Fitting a minibinder to an oyster lectin domain

A tryptophan sits on a helix next to a beta strand, the bulkiest landmark of this site on a C-type lectin domain-containing protein from oysters (Ostreidae). The binder is a 63-residue miniprotein. Nothing here was assayed: all structures and effects on binding are a model's predictions.

Target: MNNCYYLSKTVATWDNAKSQCISFLAHLAEIVSIEENDWVVGTLAPTQCNDAWTRCIIFIGGNDRDNEGSFVWSSDNRTLDFYNWSPVEPNSYTVNDDCIVILYPGGEWADFGCTPTRPFLCKKPLSNL

Starting binder: MRRIALIARAPDGSDIAAILTPEQVERLRRRGHRIVPVRSALGPPGSEVYELLDEITLEELLR

A model of the two together, with the target as the first chain:
Amino acid sequence: MNNCYYLSKTVATWDNAKSQCISFLAHLAEIVSIEENDWVVGTLAPTQCNDAWTRCIIFIGGNDRDNEGSFVWSSDNRTLDFYNWSPVEPNSYTVNDDCIVILYPGGEWADFGCTPTRPFLCKKPLSNL
Amino acid sequence: MRRIALIARAPDGSDIAAILTPEQVERLRRRGHRIVPVRSALGPPGSEVYELLDEITLEELLR
Repeated sequence: MNNCYYLSKTVATWDNAKSQCISFLAHLAEIVSIEENDWVVGTLAPTQCNDAWTRCIIFIGGNDRDNEGSFVWSSDNRTLDFYNWSPVEPNSYTVNDDCIVILYPGGEWADFGCTPTRPFLCKKPLSNL
Repeated sequence: MRRIALIARAPDGSDIAAILTPEQVERLRRRGHRIVPVRSALGPPGSEVYELLDEITLEELLR
């Protein structure tokens, strides 16, 4: 299946990011394989993390906002079948880390607060024409 | 089934990447978009990577 990806230059809360992707006729990205994850990160994400006061992270559609511990994709509410957690994630240190982010440049995932503003990734499946 | 990776930029400076068929790339060229092959080996080995030189919206790319 062909896909189109959009990595924002601007930052948004997770909820605003979801709305912006929808306004583009897309959705916050669901990532369903390590091959997809590595390609998106290697193609779009910055190759360096030089950020003194914001973490080098990108919001995607994975979240457990509705049912703690049960992650779903915001695009279709299906349970995640593929995970790329960093070795220490998801951790139990904060109960409100309900939104999944990709850590760059490495490409591993973490659970994170939904209210800080960060870049975000939209995905739109391309129809077979 | 040949696939082409296209790298582009949105008017707001955001980055776009898409996996396209040759027919989809040709449609973009017919609409006047300038698309060139990328010399460096970006992406997975064996990938054909092209760059769209003009800015494009996600809506225009999907048209």

At the start, the binder's second strand pairs with the target's strand from Asn3 to Leu7. Each design alters the incumbent, the best binder so far.

Which way, if any, does changing isoleucine 16 to alanine move binding? Prediction: downward. Ile16, on the pairing strand, rests against the target's Tyr6. With alanine the model finds no convincing complex, suggesting that a methyl group covers too little of the ring.

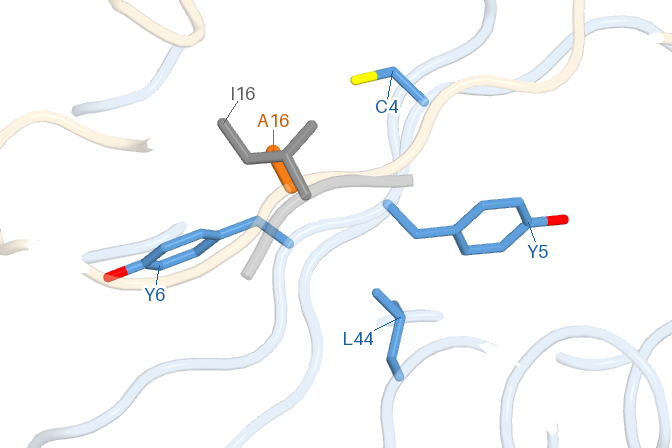
Isoleucine 16 to alanine near target Cys4 and Tyr6, with the old side chain gray, the new orange and target residues blue. Dashes in these pictures mark polar contacts in a single prediction; a bond that most other predictions lack is treated as absent in the text.

How do isoleucine 16 to asparagine and leucine 61 to phenylalanine together affect recognition? Prediction: it suffers badly. Again no reliable arrangement emerges. A polar amide may be a poor partner for the target's Tyr6, but Leu61, on the second helix, grazes the target's Cys4, and extra bulk there could also matter.

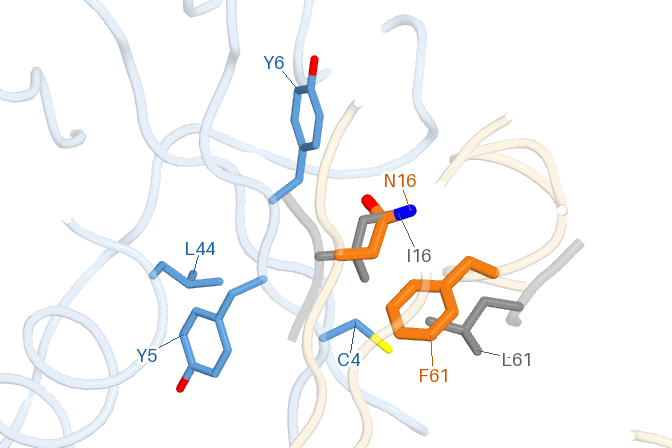
Isoleucine 16 to asparagine and leucine 61 to phenylalanine, near target Cys4 and Tyr6.

Does arginine 3 to leucine make the binder stick better? Prediction: binding stays roughly where it was. This loop arginine hydrogen bonds to the target's Asn2, which leucine only brushes. The bond appears dispensable, and the incumbent stays.

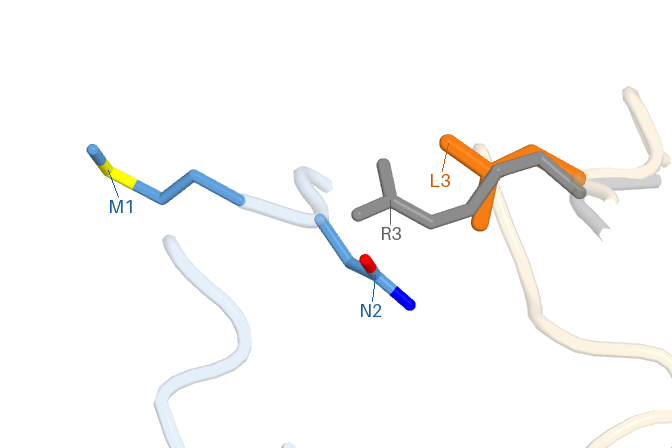
Arginine 3 to leucine beside target Met1 and Asn2.

Does binding survive aspartate 15 to leucine? Prediction: yes, and it improves. This strand position keeps its backbone bond to the target's Leu7 and now also touches the target's Leu44, while the binder's Leu58 gains contact with Tyr6. A hydrocarbon probably suits these greasy neighbours better than a charge. This becomes the incumbent.

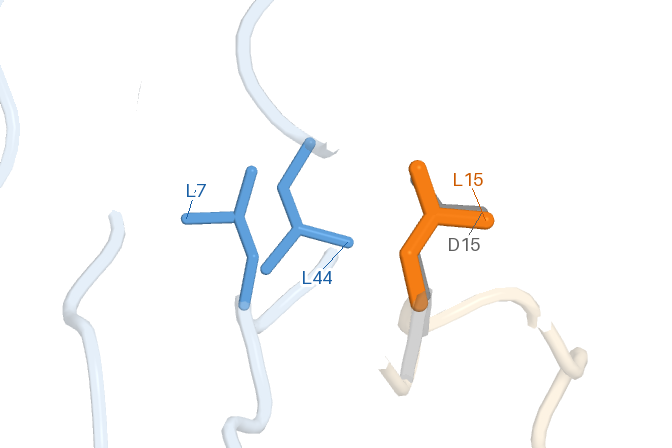
Aspartate 15 to leucine beside target Leu7 and Leu44.

What does leucine 42 to serine do to the interaction? Prediction: it tightens. The loop leucine hardly reaches the target's Gly42, and serine makes no lasting contact, so the interface offers no explanation. The substitution is carried forward.

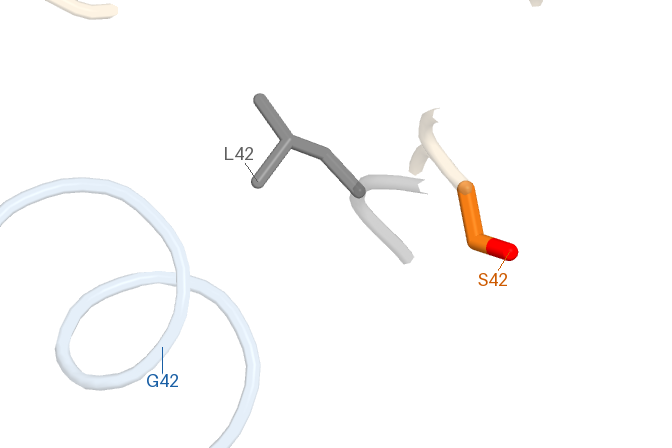
Leucine 42 to serine near target Gly42.

In what direction does leucine 62 to glutamate move binding? Prediction: downward. Leu62, on the second helix, lies against the target's Cys4, Lys124 and Leu126. Glutamate keeps the latter two but forms no salt bridge with the lysine. New contacts elsewhere, including the binder's Arg27 with the target's Leu129, apparently do not compensate.

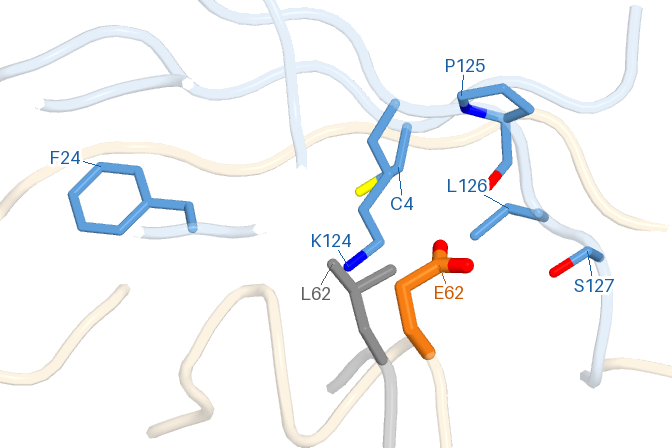
Leucine 62 to glutamate among target Cys4, Lys124 and Leu126.

What is the effect of leucine 58 to proline on recognition? Prediction: it suffers greatly. Leu58 touches the target's Tyr6 and Phe24. Proline keeps only Tyr6, and the binder's Ile16 loses that ring. Lacking a backbone amide hydrogen, proline probably distorts the second helix as well.

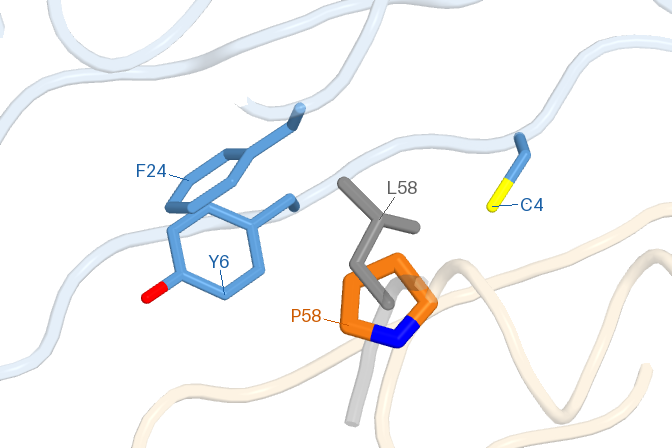
Leucine 58 to proline near target Tyr6 and Phe24.

Does alanine 18 to serine help the binder stick? Prediction: no, binding worsens. Both side chains reach from the pairing strand to the target's Cys4. The binder's Arg3 loses its hydrogen bond, but that seemed expendable earlier. A likelier cost is placing a hydroxyl against a nonpolar neighbour.

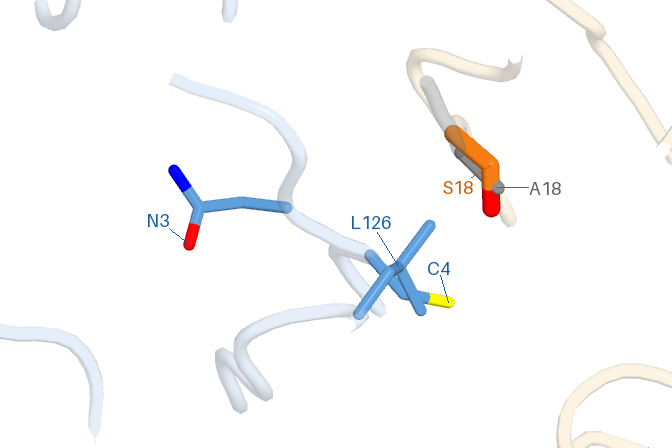
Alanine 18 to serine beside target Cys4.

Does binding come through leucine 62 to aspartate intact? Prediction: yes, and it improves. Aspartate gives up the target's Cys4 but forms a salt bridge with Lys124 and hydrogen bonds to the backbone of Ser127, Asn128 and Leu129. The binder's Leu20 and Gln24 also engage Leu129, although Ile19 loses its backbone pairing with the target's Asn3.

Glutamate offered the same charge, so reach seems decisive: one methylene shorter, aspartate apparently sits where it can gather the target's tail. This is the new incumbent.

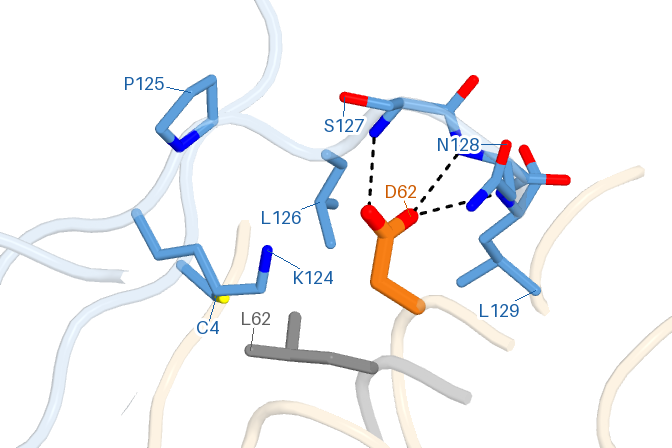
Leucine 62 to aspartate beside target Lys124 and the stretch through Leu129.

What does alanine 10 to tyrosine do to the interaction? Prediction: it loosens considerably. Ala10, on the first strand, just skims the target's Tyr6. The new ring contacts Tyr6 and Phe24, but the binder's Ile16 loses Tyr6 and Asp62 loses some tail contacts. The newcomer seems to crowd out better packing.

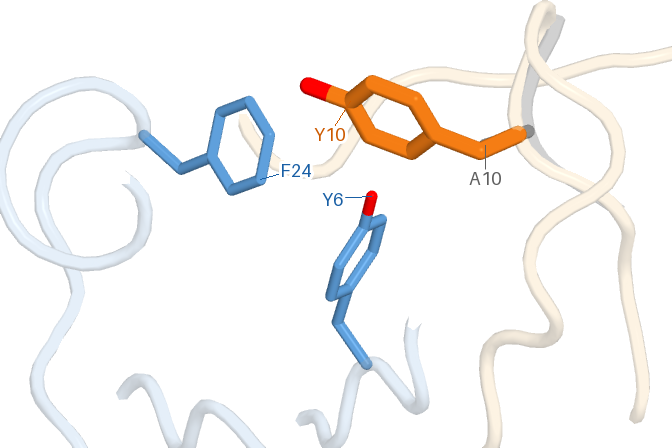
Alanine 10 to tyrosine near target Tyr6 and Phe24.

Which way does glutamine 24 to isoleucine move binding? Prediction: downward. From the first helix, Gln24 hydrogen bonds to the target's Asn2 and the backbone of Leu129. Isoleucine cannot make those bonds and merely leans on Asn2. The binder's Leu20 and Arg27 also lose contacts with Leu129, suggesting that the amide helps position the tail.

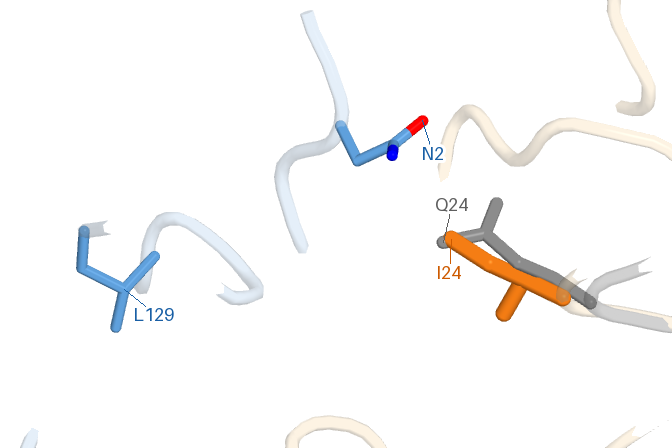
Glutamine 24 to isoleucine near target Asn2 and Leu129.

How does alanine 17 to tryptophan affect recognition? Prediction: it suffers severely. Ala17 pairs its backbone with the target's Tyr5 and tucks its methyl against Trp39 and Leu44. With tryptophan, the model cannot place the binder confidently. The indole is probably too large to let the strands meet.

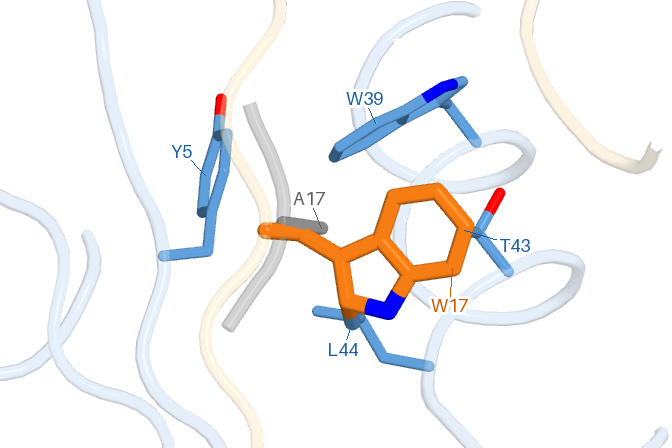
Alanine 17 to tryptophan among target Tyr5, Trp39, Thr43 and Leu44.

Do isoleucine 16 to methionine and glutamine 24 to threonine make the binder stick better? Prediction: no, much worse. Methionine keeps the target's Tyr6 and adds Cys4. Threonine forfeits glutamine's hydrogen bonds, and the binder's Leu20 and Leu28 lose the target's Leu129. That resembles the previous substitution at 24, though methionine's share is unknown.

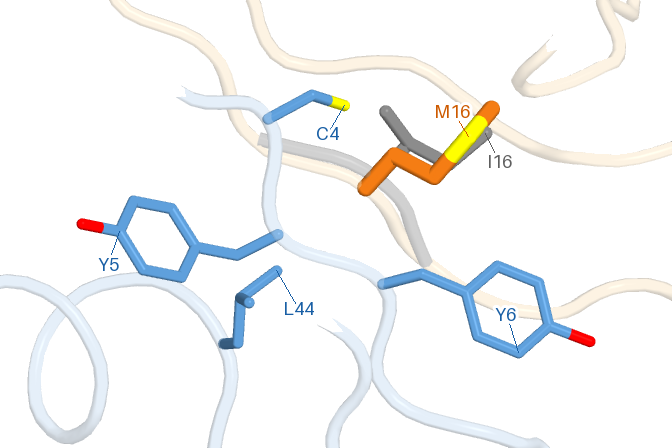
Isoleucine 16 to methionine near target Cys4 and Tyr6.

Does binding survive alanine 17 to isoleucine together with isoleucine 19 to glutamate? Prediction: yes, essentially unchanged. Ile17 retains alanine's contacts and adds packing against the target's Tyr5, Val40 and Thr43. Glu19 still touches the target's Trp39 and restores backbone pairing with Asn3. Position 17 apparently has room for moderate bulk, but the two effects might cancel. The incumbent stays.

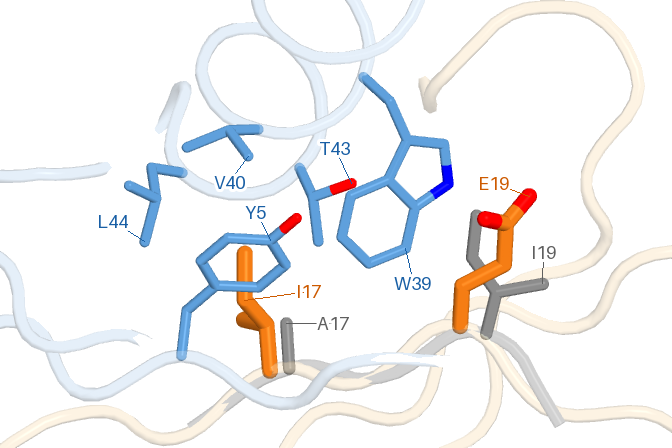
Alanine 17 to isoleucine and isoleucine 19 to glutamate, near target Tyr5 and Trp39.

What does leucine 20 to glutamine do to the interaction? Prediction: it loosens sharply. Leu20, on the pairing strand, nestles against the target's Leu129. Glutamine only grazes Leu126, and the binder's Gln24 loses its bond to the tail. A nonpolar resting place for Leu129 seems important.

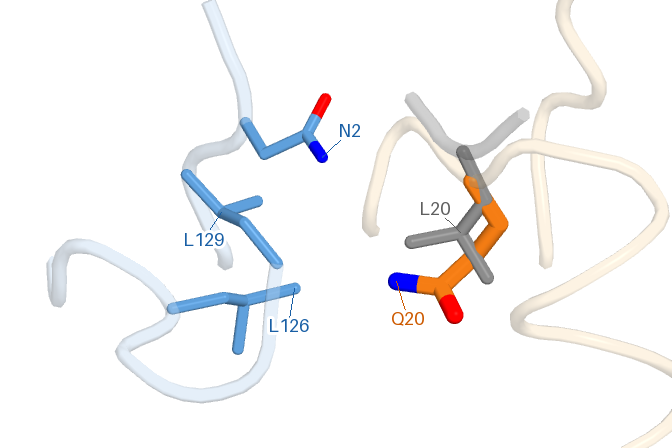
Leucine 20 to glutamine near target Leu126 and Leu129.

In what direction does glycine 13 to tryptophan move binding? Prediction: steeply downward. Gly13, at the start of the pairing strand, scarcely meets the target's Lys9. Tryptophan spreads across the target's Tyr6, Leu7, Ser8, Phe24, Phe120 and Cys122, while the binder's Asp62 loses some tail packing. The added contact may come at the price of a strained backbone where glycine bent easily.

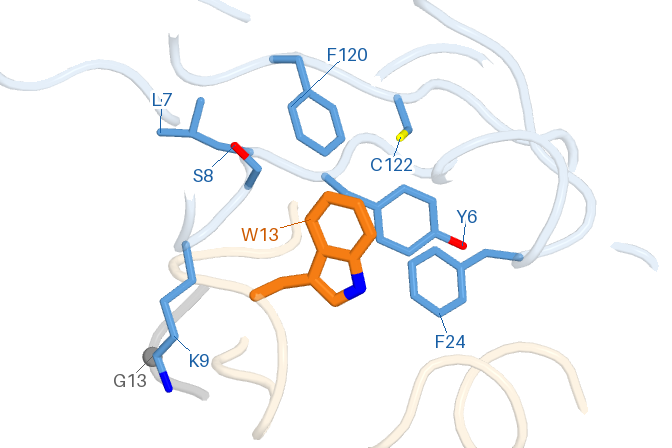
Glycine 13 to tryptophan near target Tyr6, Phe24 and Phe120, with the old binder laid onto the new pose.

How do serine 14 to glycine and proline 44 to asparagine together affect recognition? Prediction: it improves. Glycine surrenders serine's hydrogen bonds to the target's Tyr6 and Lys9 backbone, but the binder's Ala10 and Asp12 now settle against Tyr6, while its Leu15 loses the target's Leu44. Binder position 44, in a loop, makes no steady contact before or after. A more flexible strand end might help, but neither substitution can be credited alone. Both join the incumbent.

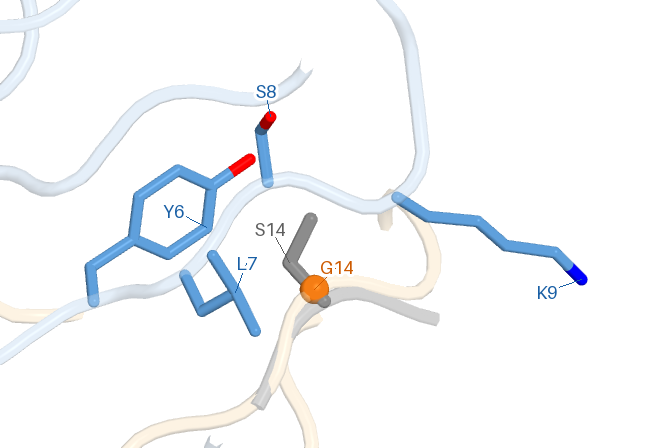
Serine 14 to glycine beside target Tyr6, Leu7, Ser8 and Lys9.

Does leucine 28 to glutamate make the binder stick better? Prediction: no, it makes binding far worse. Leu28, on the first helix, touches the target's Leu129. Glutamate does not, and the binder's Leu20 and Gln24 lose contacts with it too. A charge probably spoils the greasy cradle around that leucine.

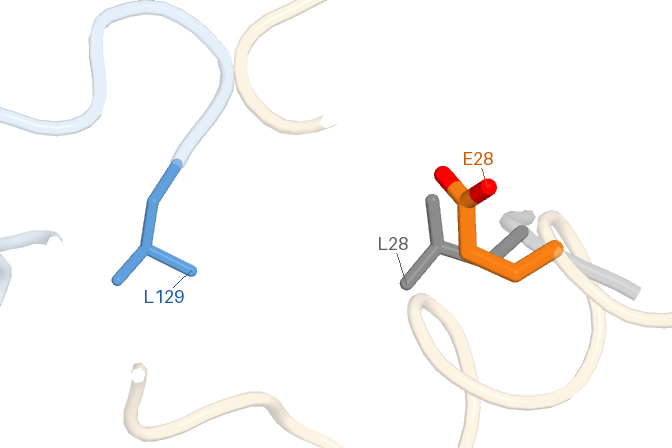
Leucine 28 to glutamate near target Leu129.

The best design overall carries serine 14 to glycine, aspartate 15 to leucine, leucine 42 to serine, proline 44 to asparagine and leucine 62 to aspartate. It is predicted to bind far better than the start, with a confidently modelled interface.

Final binder: MRRIALIARAPDGGLIAAILTPEQVERLRRRGHRIVPVRSASGNPGSEVYELLDEITLEELDR

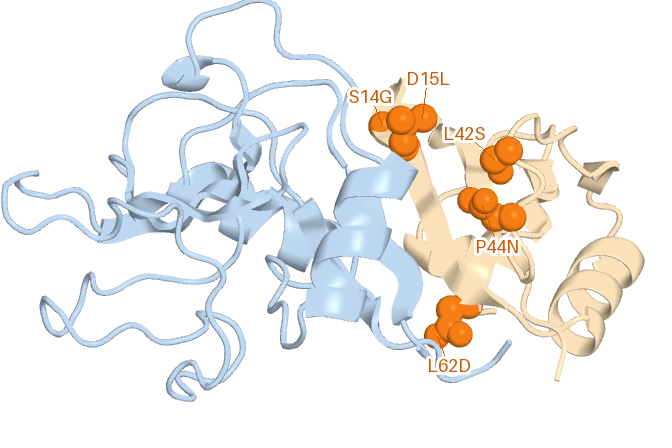
The final complex, with the target pale blue, the binder pale orange and side chains that differ from the start as orange spheres.

For this target, the predictions favor a binder strand paired with the target's Tyr5 and Leu7, flanked by nonpolar side chains. That means leucine at binder position 15, isoleucine at 16 and leucine at 58 against the target's Tyr6, alanine at 18 against its Cys4, and a small or medium hydrophobic residue at 17 facing its Trp39 and Leu44.

They also favor holding the target's tail. Binder leucines at 20 and 28 cradle its Leu129, glutamine at 24 bonds to that residue's backbone, and a short aspartate at 62 links the target's Lys124 with the tail. What they disfavor is large aromatics at binder positions 10, 13 and 17, polar replacements at 18, 20 and 28, alanine at 16, proline at 58 and the longer glutamate at 62.